Scientist: The starting design is a 69-residue minibinder against a thioesterase domain-containing protein from Dikarya.

Target: MALEVLKSRRRGDYNFALEYRTRWSDNDMYHHMNNSVYYYLFDSVVNTYLIKHCALHPPTSLDIGLVVHSHCNYFAPVEFPAVVDLALRVNKLGKSSVTYEIGVFEQGQEEVKAVGEFIHVFVDRESRRPRKDGMTEALKTGLEKLVVEKSKL

Starting binder: GEPIEFDDDHYKIVGQVYYEEDEDGNKSYEYLLYIYDKDDDDEDNYYESYIYEYYDKDDNLINKDLEYQ

The predicted pose of the binder on its target:
Amino acid sequence: MALEVLKSRRRGDYNFALEYRTRWSDNDMYHHMNNSVYYYLFDSVVNTYLIKHCALHPPTSLDIGLVVHSHCNYFAPVEFPAVVDLALRVNKLGKSSVTYEIGVFEQGQEEVKAVGEFIHVFVDRESRRPRKDGMTEALKTGLEKLVVEKSKL
Amino acid sequence: GEPIEFDDDHYKIVGQVYYEEDEDGNKSYEYLLYIYDKDDDDEDNYYESYIYEYYDKDDNLINKDLEYQ
């Protein structure tokens, strides 16, 4: 089952990570990270990578990433207080689309707490449509570094 | 709204975009999207997404709202 594959993720399955120290306000009444917070963190690690490694400059870039889908599988709670690693990989890289995977790990623990999926479509800033030539070379080159070998089936 | 379509090697996305600009030059974009994964064996499976973005006259993002199914 695909869920068993995701639950078995380790930090070594990812090529980039962002450290995050949890906030008191991140938590629900059970002192566990609120599900909605995970989606904000996925957005943060993805955009961090795009800025640092794909030459994305939000004020001036001609392309923007439109988030068209995000989903999360929760395997164990992140308890407060914590420092988490938001580990990032690319599972599919298309002409204009990117399918990211984010593994959420609590520092000091090997097992993944949650695995998220996050889908961008890169569109022209003004028209809000994909360019006919697809994403920029800078985006493609930077995102290719995160691409992981696909299933052999 | 205006029709919008994204079609690449992994996804076909269809939907509508609604654009408005107010008297002060502030802009809103509202997307209603159906996302079909080309790698899914079931051709009828899709995701639904609602995206709302609001910018000031200088194109600074002021507000963003995202709902996914």

How does it sit?

Colleague: All the structures and binding effects here are computed, and none has been measured. The binder lays five strands across the target, covering its Leu66, Val68 and His69. A binder loop, Asp8 to His10, meets the target from Lys92 to Ser97, while binder Tyr29, Glu53 and Tyr55 gather around target Arg128. Each step mutates the parent, meaning the best binder so far.

Scientist: What happens with D9E, Y11R and Y68S?

Colleague: Predicted affinity decreases, so the parent stays. Binder Asp9 loses its hydrogen bond to the target's Lys95 backbone, Tyr11 its hold on target Ser97, Thr99 and Ile119, and Tyr68 its packing against target Ser70. None of the replacements finds a lasting partner, and the binder sits differently.

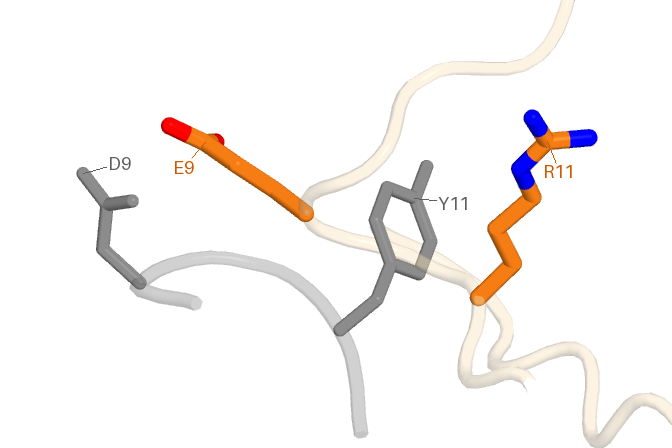
Y11R and D9E, with the old binder overlaid on the new pose, old side chains gray and new ones orange; no target residue, otherwise blue, is near enough to draw. In every panel, a dashed line is a polar contact in that particular model; a bond that most other predictions lack is treated as absent in the text.

Scientist: And I13Y with D37M?

Colleague: The calculation strongly disfavors them and cannot place the binder reliably. In the parent, Ile13 rests on target Val68 and Asp37 forms a salt bridge with target Lys92. Tyrosine may crowd the first site, and methionine lacks the charge for the second.

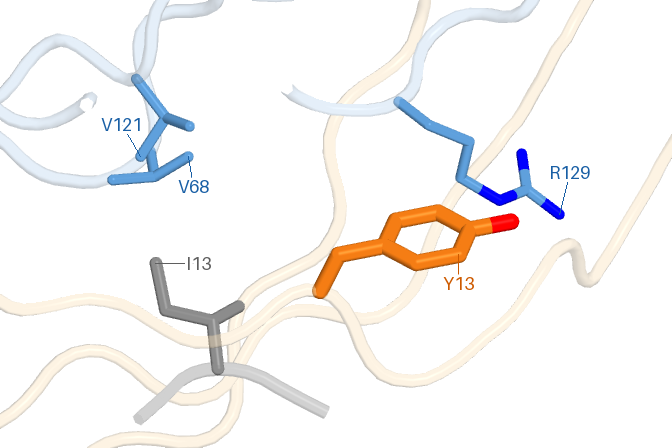
I13Y superposed on the parent's pose, with target Val68, Val121 and Arg129.

Scientist: How do F6Y, L33Y and E53K fare?

Colleague: They are predicted to destabilize the complex. Binder Tyr6 gains hydrogen bonds to the target's Ser96 and Ser97 backbone but loses the phenylalanine's packing on target Leu66 and Val123. Tyr33 still covers target Val68. Lys53 gives up the salt bridge to target Arg128, and the first strand releases target Arg129. The new bonds apparently don't repay these losses.

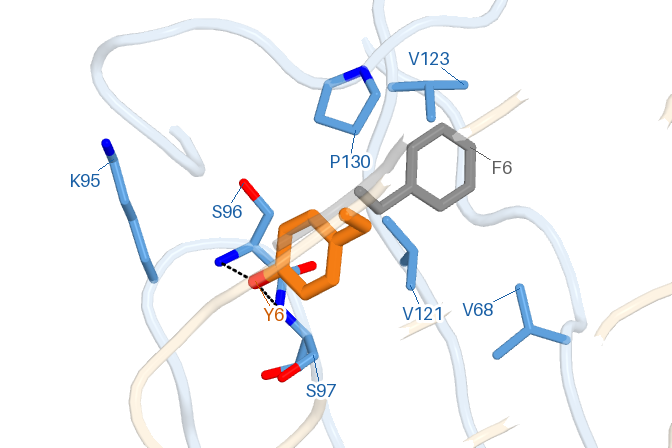
F6Y among target Val68, Ser96, Ser97, Val121 and Pro130.

Scientist: What about E5G and Y31D?

Colleague: Predicted affinity decreases sharply, and the pose is uncertain. Binder Glu5 only grazes target Pro130, but glycine may loosen its strand. Tyr31 lies against target Leu66, a nonpolar surface that probably suits aspartate poorly.

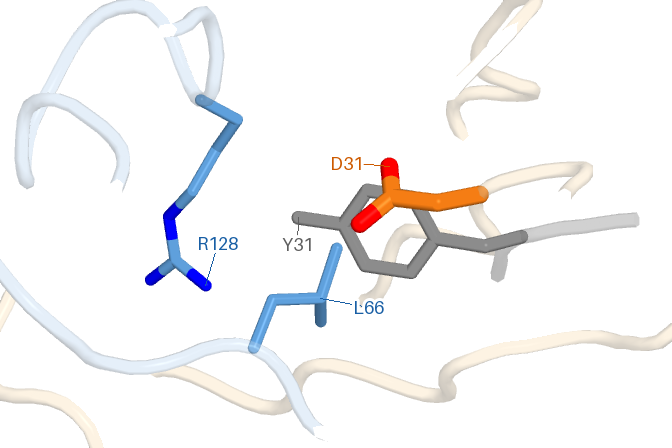
Y31D overlaid on the parent's pose, near target Leu66 and Arg128.

Scientist: Suppose we make F6I and S49L.

Colleague: That pair is heavily disfavored by the calculation, with no dependable placement. The parent's Phe6 fits among target Leu66, Val121, Val123 and Pro130, where a branched chain may not replace a flat ring. Leucine also lacks the hydroxyl that lets binder Ser49 bond to the target's Val68 backbone.

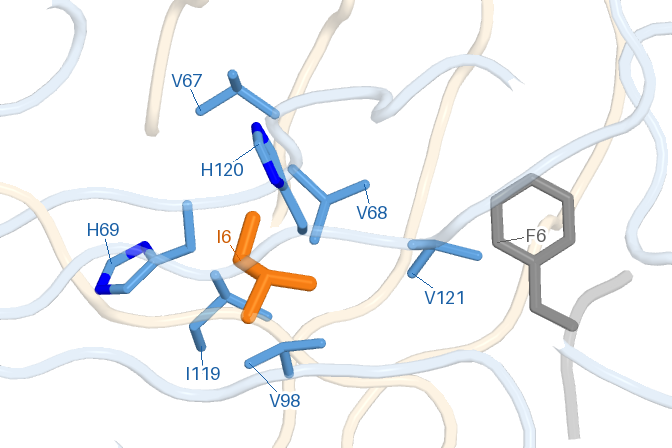
F6I superposed on the parent's pose, with target Val68, Ile119 and Val121.

Scientist: And V17I with Y68Q?

Colleague: Predicted affinity increases, and this becomes the parent. Binder Val17 only brushed target Arg129, whereas the larger Ile17 packs against target Arg128. Where Tyr68 simply leaned on target Ser70, Gln68 hydrogen-bonds to its backbone and to target His69. Binder Leu66 now reaches that histidine too. Either mutation could supply the gain.

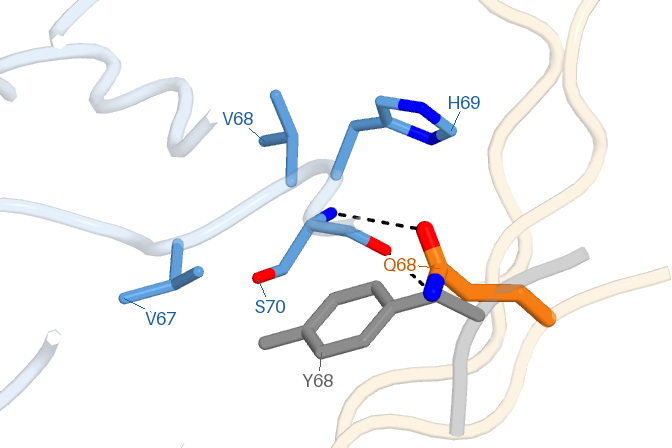
Y68Q beside target Val67, Val68, His69 and Ser70.

Scientist: What do E2S and D8N do?

Colleague: They are predicted to destabilize the complex greatly, leaving its arrangement in doubt. Serine cannot keep binder Glu2's salt bridge to target Arg129. Binder Asp8 hydrogen-bonds to the backbone of target Lys95, Ser96 and Ser97, and to the Ser97 side chain. A carboxylate is well suited to gathering backbone NH groups, which a neutral amide may do less well.

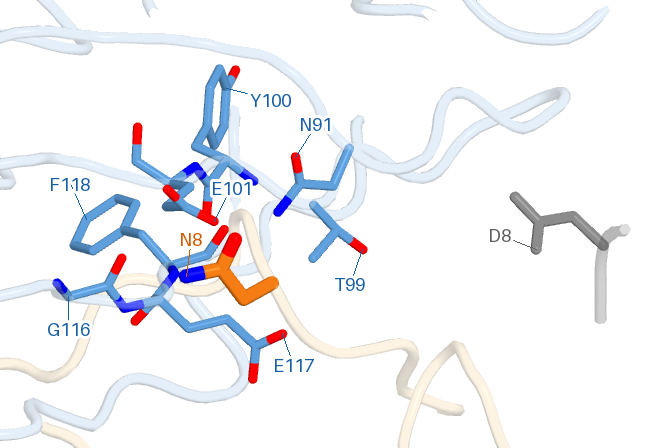
D8N overlaid on the parent's pose, with target Thr99, Glu101 and Glu117.

Scientist: How about P3Y and Q68Y?

Colleague: The calculation weighs heavily against them and settles on no clear pose. Binder Pro3 makes a backbone hydrogen bond to target Arg129, and Gln68 bonds to target His69 and Ser70. Since the starting design sits on the target with Tyr68, losing the rigid proline is the likelier disruption.

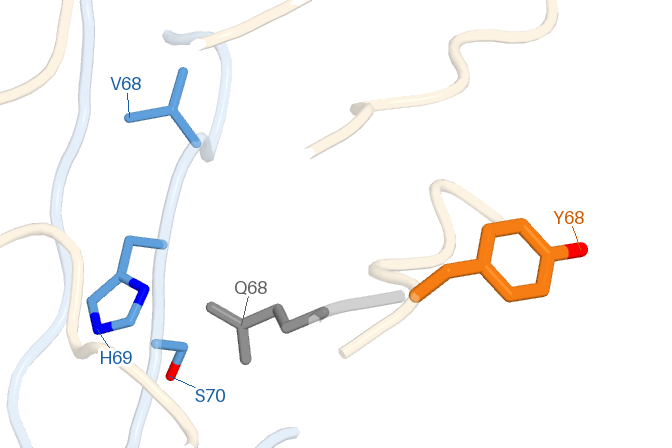
Q68Y superposed on the parent's pose, by target Val68, His69 and Ser70.

Scientist: What comes of F6L and D8E?

Colleague: A steep decrease in predicted affinity, without a trustworthy pose. Leucine removes the binder's ring from target Val121 and Pro130. Glutamate keeps Asp8's charge, but its extra carbon may misplace the carboxylate against the target's Lys95 to Ser97 backbone.

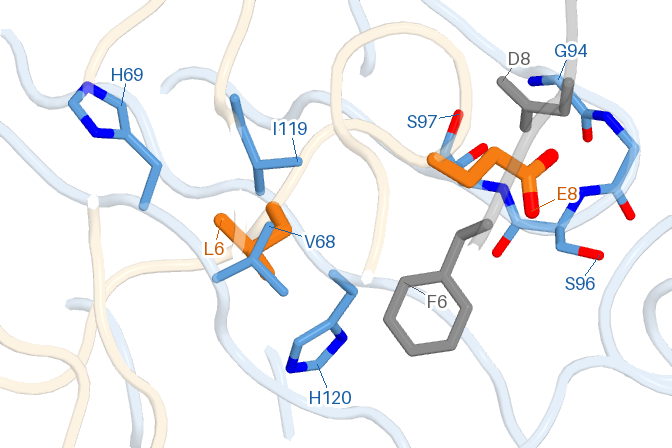
F6L and D8E overlaid on the parent's pose, with target Lys95, Ser96, Ser97 and Ile119.

Scientist: And K64S with Q68S?

Colleague: Predicted affinity is essentially unchanged, and the parent is kept. Binder Ser68 reproduces glutamine's hydrogen bonds to target His69 and Ser70. Binder Lys64's salt bridge to target Asp43 disappears while binder Leu66 picks up target Val67, so that bridge seems dispensable.

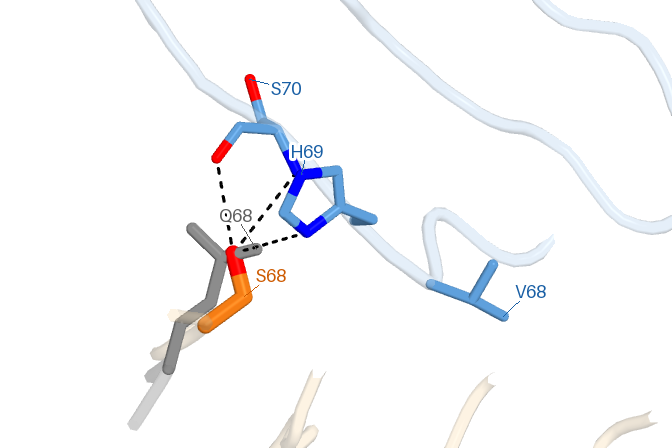
Q68S next to target Val68, His69 and Ser70.

Scientist: Where do D8T and Y47D lead?

Colleague: To a large predicted destabilization of the complex. Binder Thr8 merely touches target Ser97, making none of aspartate's hydrogen bonds, and binder Tyr11 slips off that serine. Asp47 still meets target His69, though without a ring to lay against it. The lost bonds are a plausible cause, but both mutations may contribute.

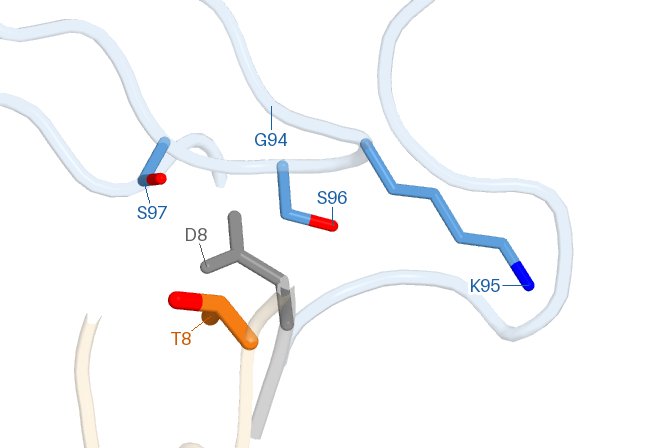
D8T at target Gly94, Lys95, Ser96 and Ser97.

Scientist: What about D9E and H10A?

Colleague: They are strongly disfavored by the calculation, and the binder's position is unresolved. In the parent, Asp9 bonds to the target's Lys95 backbone and His10 leans on target Lys92. Lengthening one and trimming the other may spoil the loop's fit.

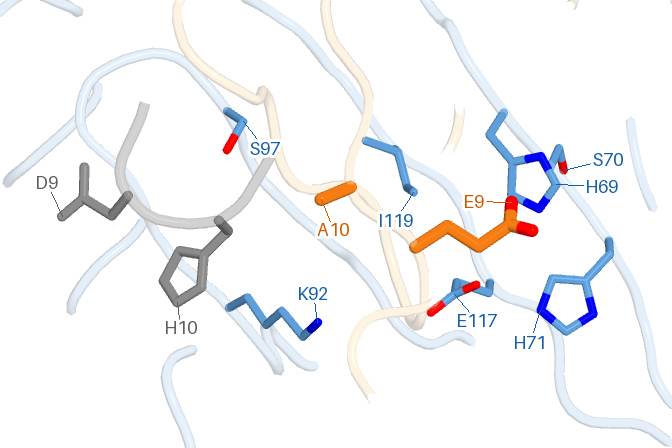
H10A and D9E superposed on the parent's pose, with target His69, Lys92, Ser97 and Ile119.

Scientist: How do H10F, E30T and D65E do?

Colleague: They are predicted to stabilize the complex, and all three carry forward into the new parent. Binder His10 touched only target Lys92, while Phe10 spreads over target Lys92, Leu93 and Gly94. A nonpolar ring plausibly suits lysine's carbon chain and the exposed glycine. Binder Leu66 gains target Tyr39, and Glu2 loses its bridge to target Arg129. Binder positions 30 and 65 have no persistent target contact before or after, but could act indirectly.

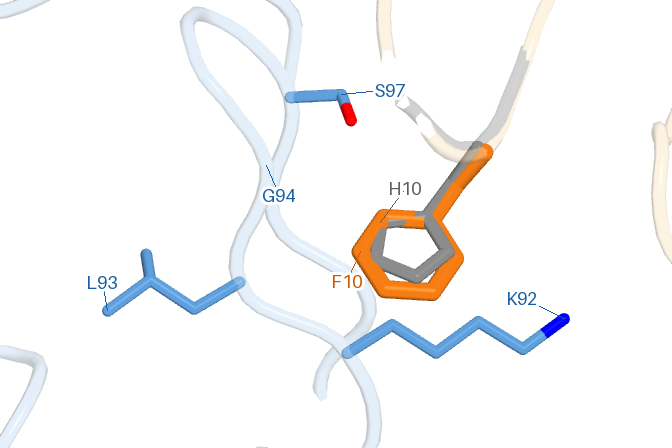
H10F against target Lys92, Leu93, Gly94 and Ser97.

Scientist: And Y47I, L66I and Q68Y?

Colleague: Predicted affinity decreases markedly, so the parent stands. Binder Leu66 spanned target Tyr39, His69 and Ser70, but Ile66, branching nearer the backbone, reaches only target Val67. Tyr68 keeps the bond to the target's Ser70 backbone and loses the one to His69. Ile47 still touches that histidine. The cost may be shared around it.

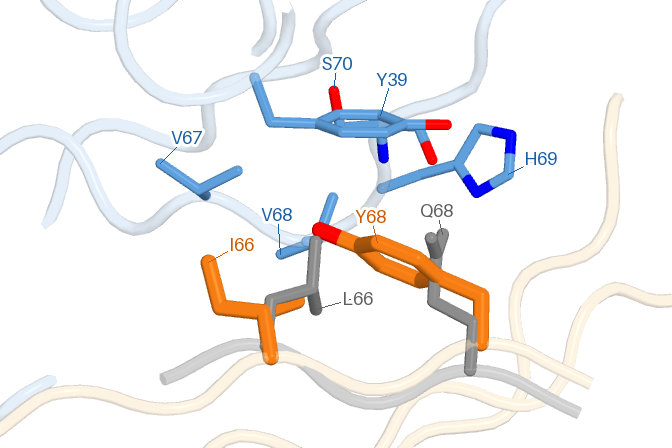
Q68Y and L66I with target Tyr39, Val67, His69 and Ser70.

Scientist: What is the result of F10G and E53R?

Colleague: The complex is predicted to be greatly destabilized. Binder Gly10 hardly reaches target Lys92, leaving bare what the ring covered, and binder Asp37 loses its bridge to that lysine. Arg53 abandons target Arg128 for target Ile64 and the Gly65 backbone, as repulsion between like charges would suggest. New bridges from binder Glu2 to target Arg128 and Arg129 apparently don't compensate.

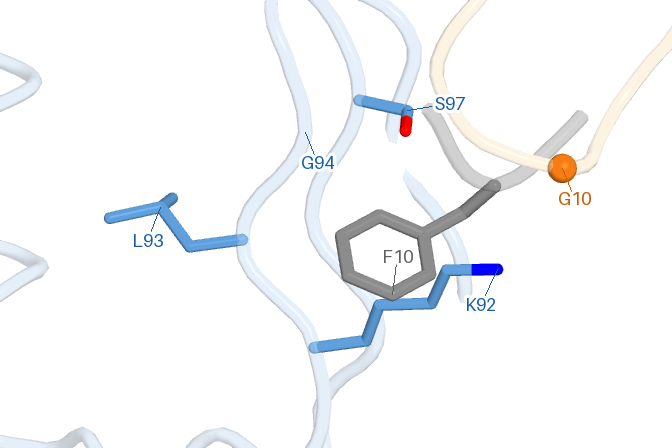
F10G beside target Lys92, Leu93, Gly94 and Ser97.

Scientist: How about I4M with L66Q?

Colleague: The calculation disfavors the pair. Binder Met4 lies on target Arg129 as isoleucine did. Binder Gln66 bonds to the target's Val67 backbone but gives up leucine's packing on target Tyr39, His69 and Ser70, and binder Gln68 loses its bond to that histidine. Nonpolar coverage seems to serve this patch better.

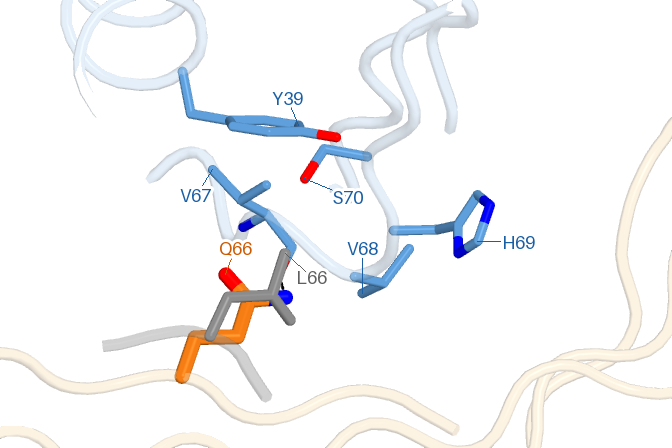
L66Q near target Tyr39, Val67, His69 and Ser70.

Scientist: And Y29M with E53R?

Colleague: Here predicted affinity decreases by a wide margin. Binder Met29 retains contact with target Arg128, but Arg53 again trades the salt bridge for the target's Gly65 backbone. Binder Ile17 and Tyr55 lose their packing and hydrogen bond, respectively, with Arg128. Every variant with a positive residue at 53 is disfavored, though always alongside other mutations.

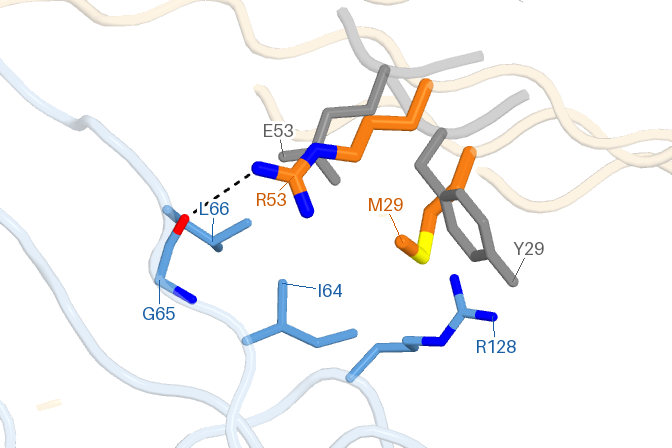
E53R and Y29M around target Ile64, Gly65, Leu66 and Arg128.

Scientist: What do I13L and Y55G give?

Colleague: A result the calculation strongly disfavors. Binder Leu13 packs on target Val121, which isoleucine only skimmed. Gly55, however, loses both tyrosine's hydrogen bond and its packing with target Arg128, and may weaken the strand. Binder Leu66 also leaves target Tyr39 and His69.

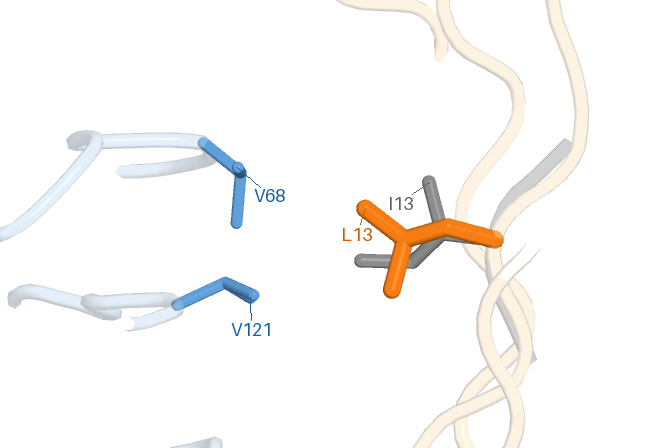
I13L with target Val68 and Val121.

Scientist: And E53Q, N63G and Q68S?

Colleague: Predicted affinity holds about level, and the parent remains. Binder Gln53 replaces the salt bridge with a hydrogen bond to target Arg128, on which binder Tyr31 now packs, so a negative charge seems optional. Ser68 keeps only the bond to target His69. Binder position 63 stays clear of the target.

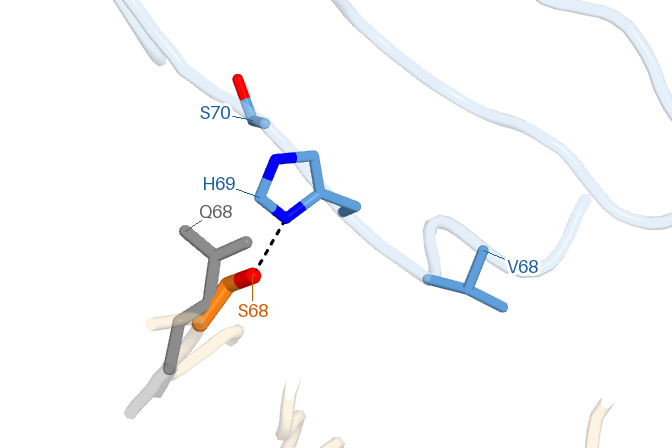
Q68S alongside target Val68, His69 and Ser70.

Scientist: Which design comes out best overall?

Colleague: The one carrying H10F, V17I, E30T, D65E and Y68Q. Its predicted affinity is far higher than the starting design's, and its interface is modelled with confidence.

Final binder: GEPIEFDDDFYKIVGQIYYEEDEDGNKSYTYLLYIYDKDDDDEDNYYESYIYEYYDKDDNLINKELEQQ

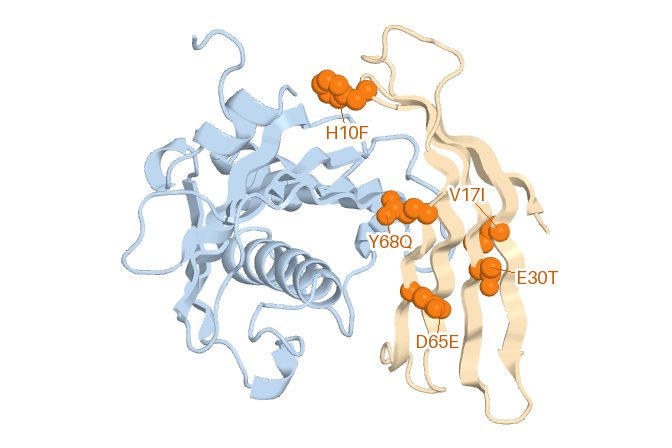
The final complex, with the target pale blue, the binder pale orange and side chains differing from the start as orange spheres.

Scientist: So what does this target want from a binder?

Colleague: Mutations came in groups, so each preference is an inference. At the target's Lys92 to Ser97 stretch, the predictions favor binder Asp8 for backbone hydrogen bonds, flanked by the rings of Phe6, Phe10 and Tyr11, with binder Asp37 and Asp39 pairing with the lysine. Across target Leu66 and Val68, they favor nonpolar packing from binder Tyr31, Leu33, Ile35 and Ile51, plus Ser49's backbone-directed hydrogen bond.

Around target Arg128, they favor binder Ile17, Tyr29 and Tyr55, with glutamate or glutamine at 53. At target His69 and Ser70, they favor binder Tyr47, Leu66 and a glutamine or serine at 68 that can bond to the histidine.

Scientist: And what should a design avoid?

Colleague: The predictions go against replacing binder Asp8 or Phe6, even conservatively, lengthening Asp9, putting a positive charge at 53, cutting rings back to glycine or alanine, and exchanging Leu66 for isoleucine or glutamine. They favor keeping the existing packing intact over trading it for a new hydrogen bond.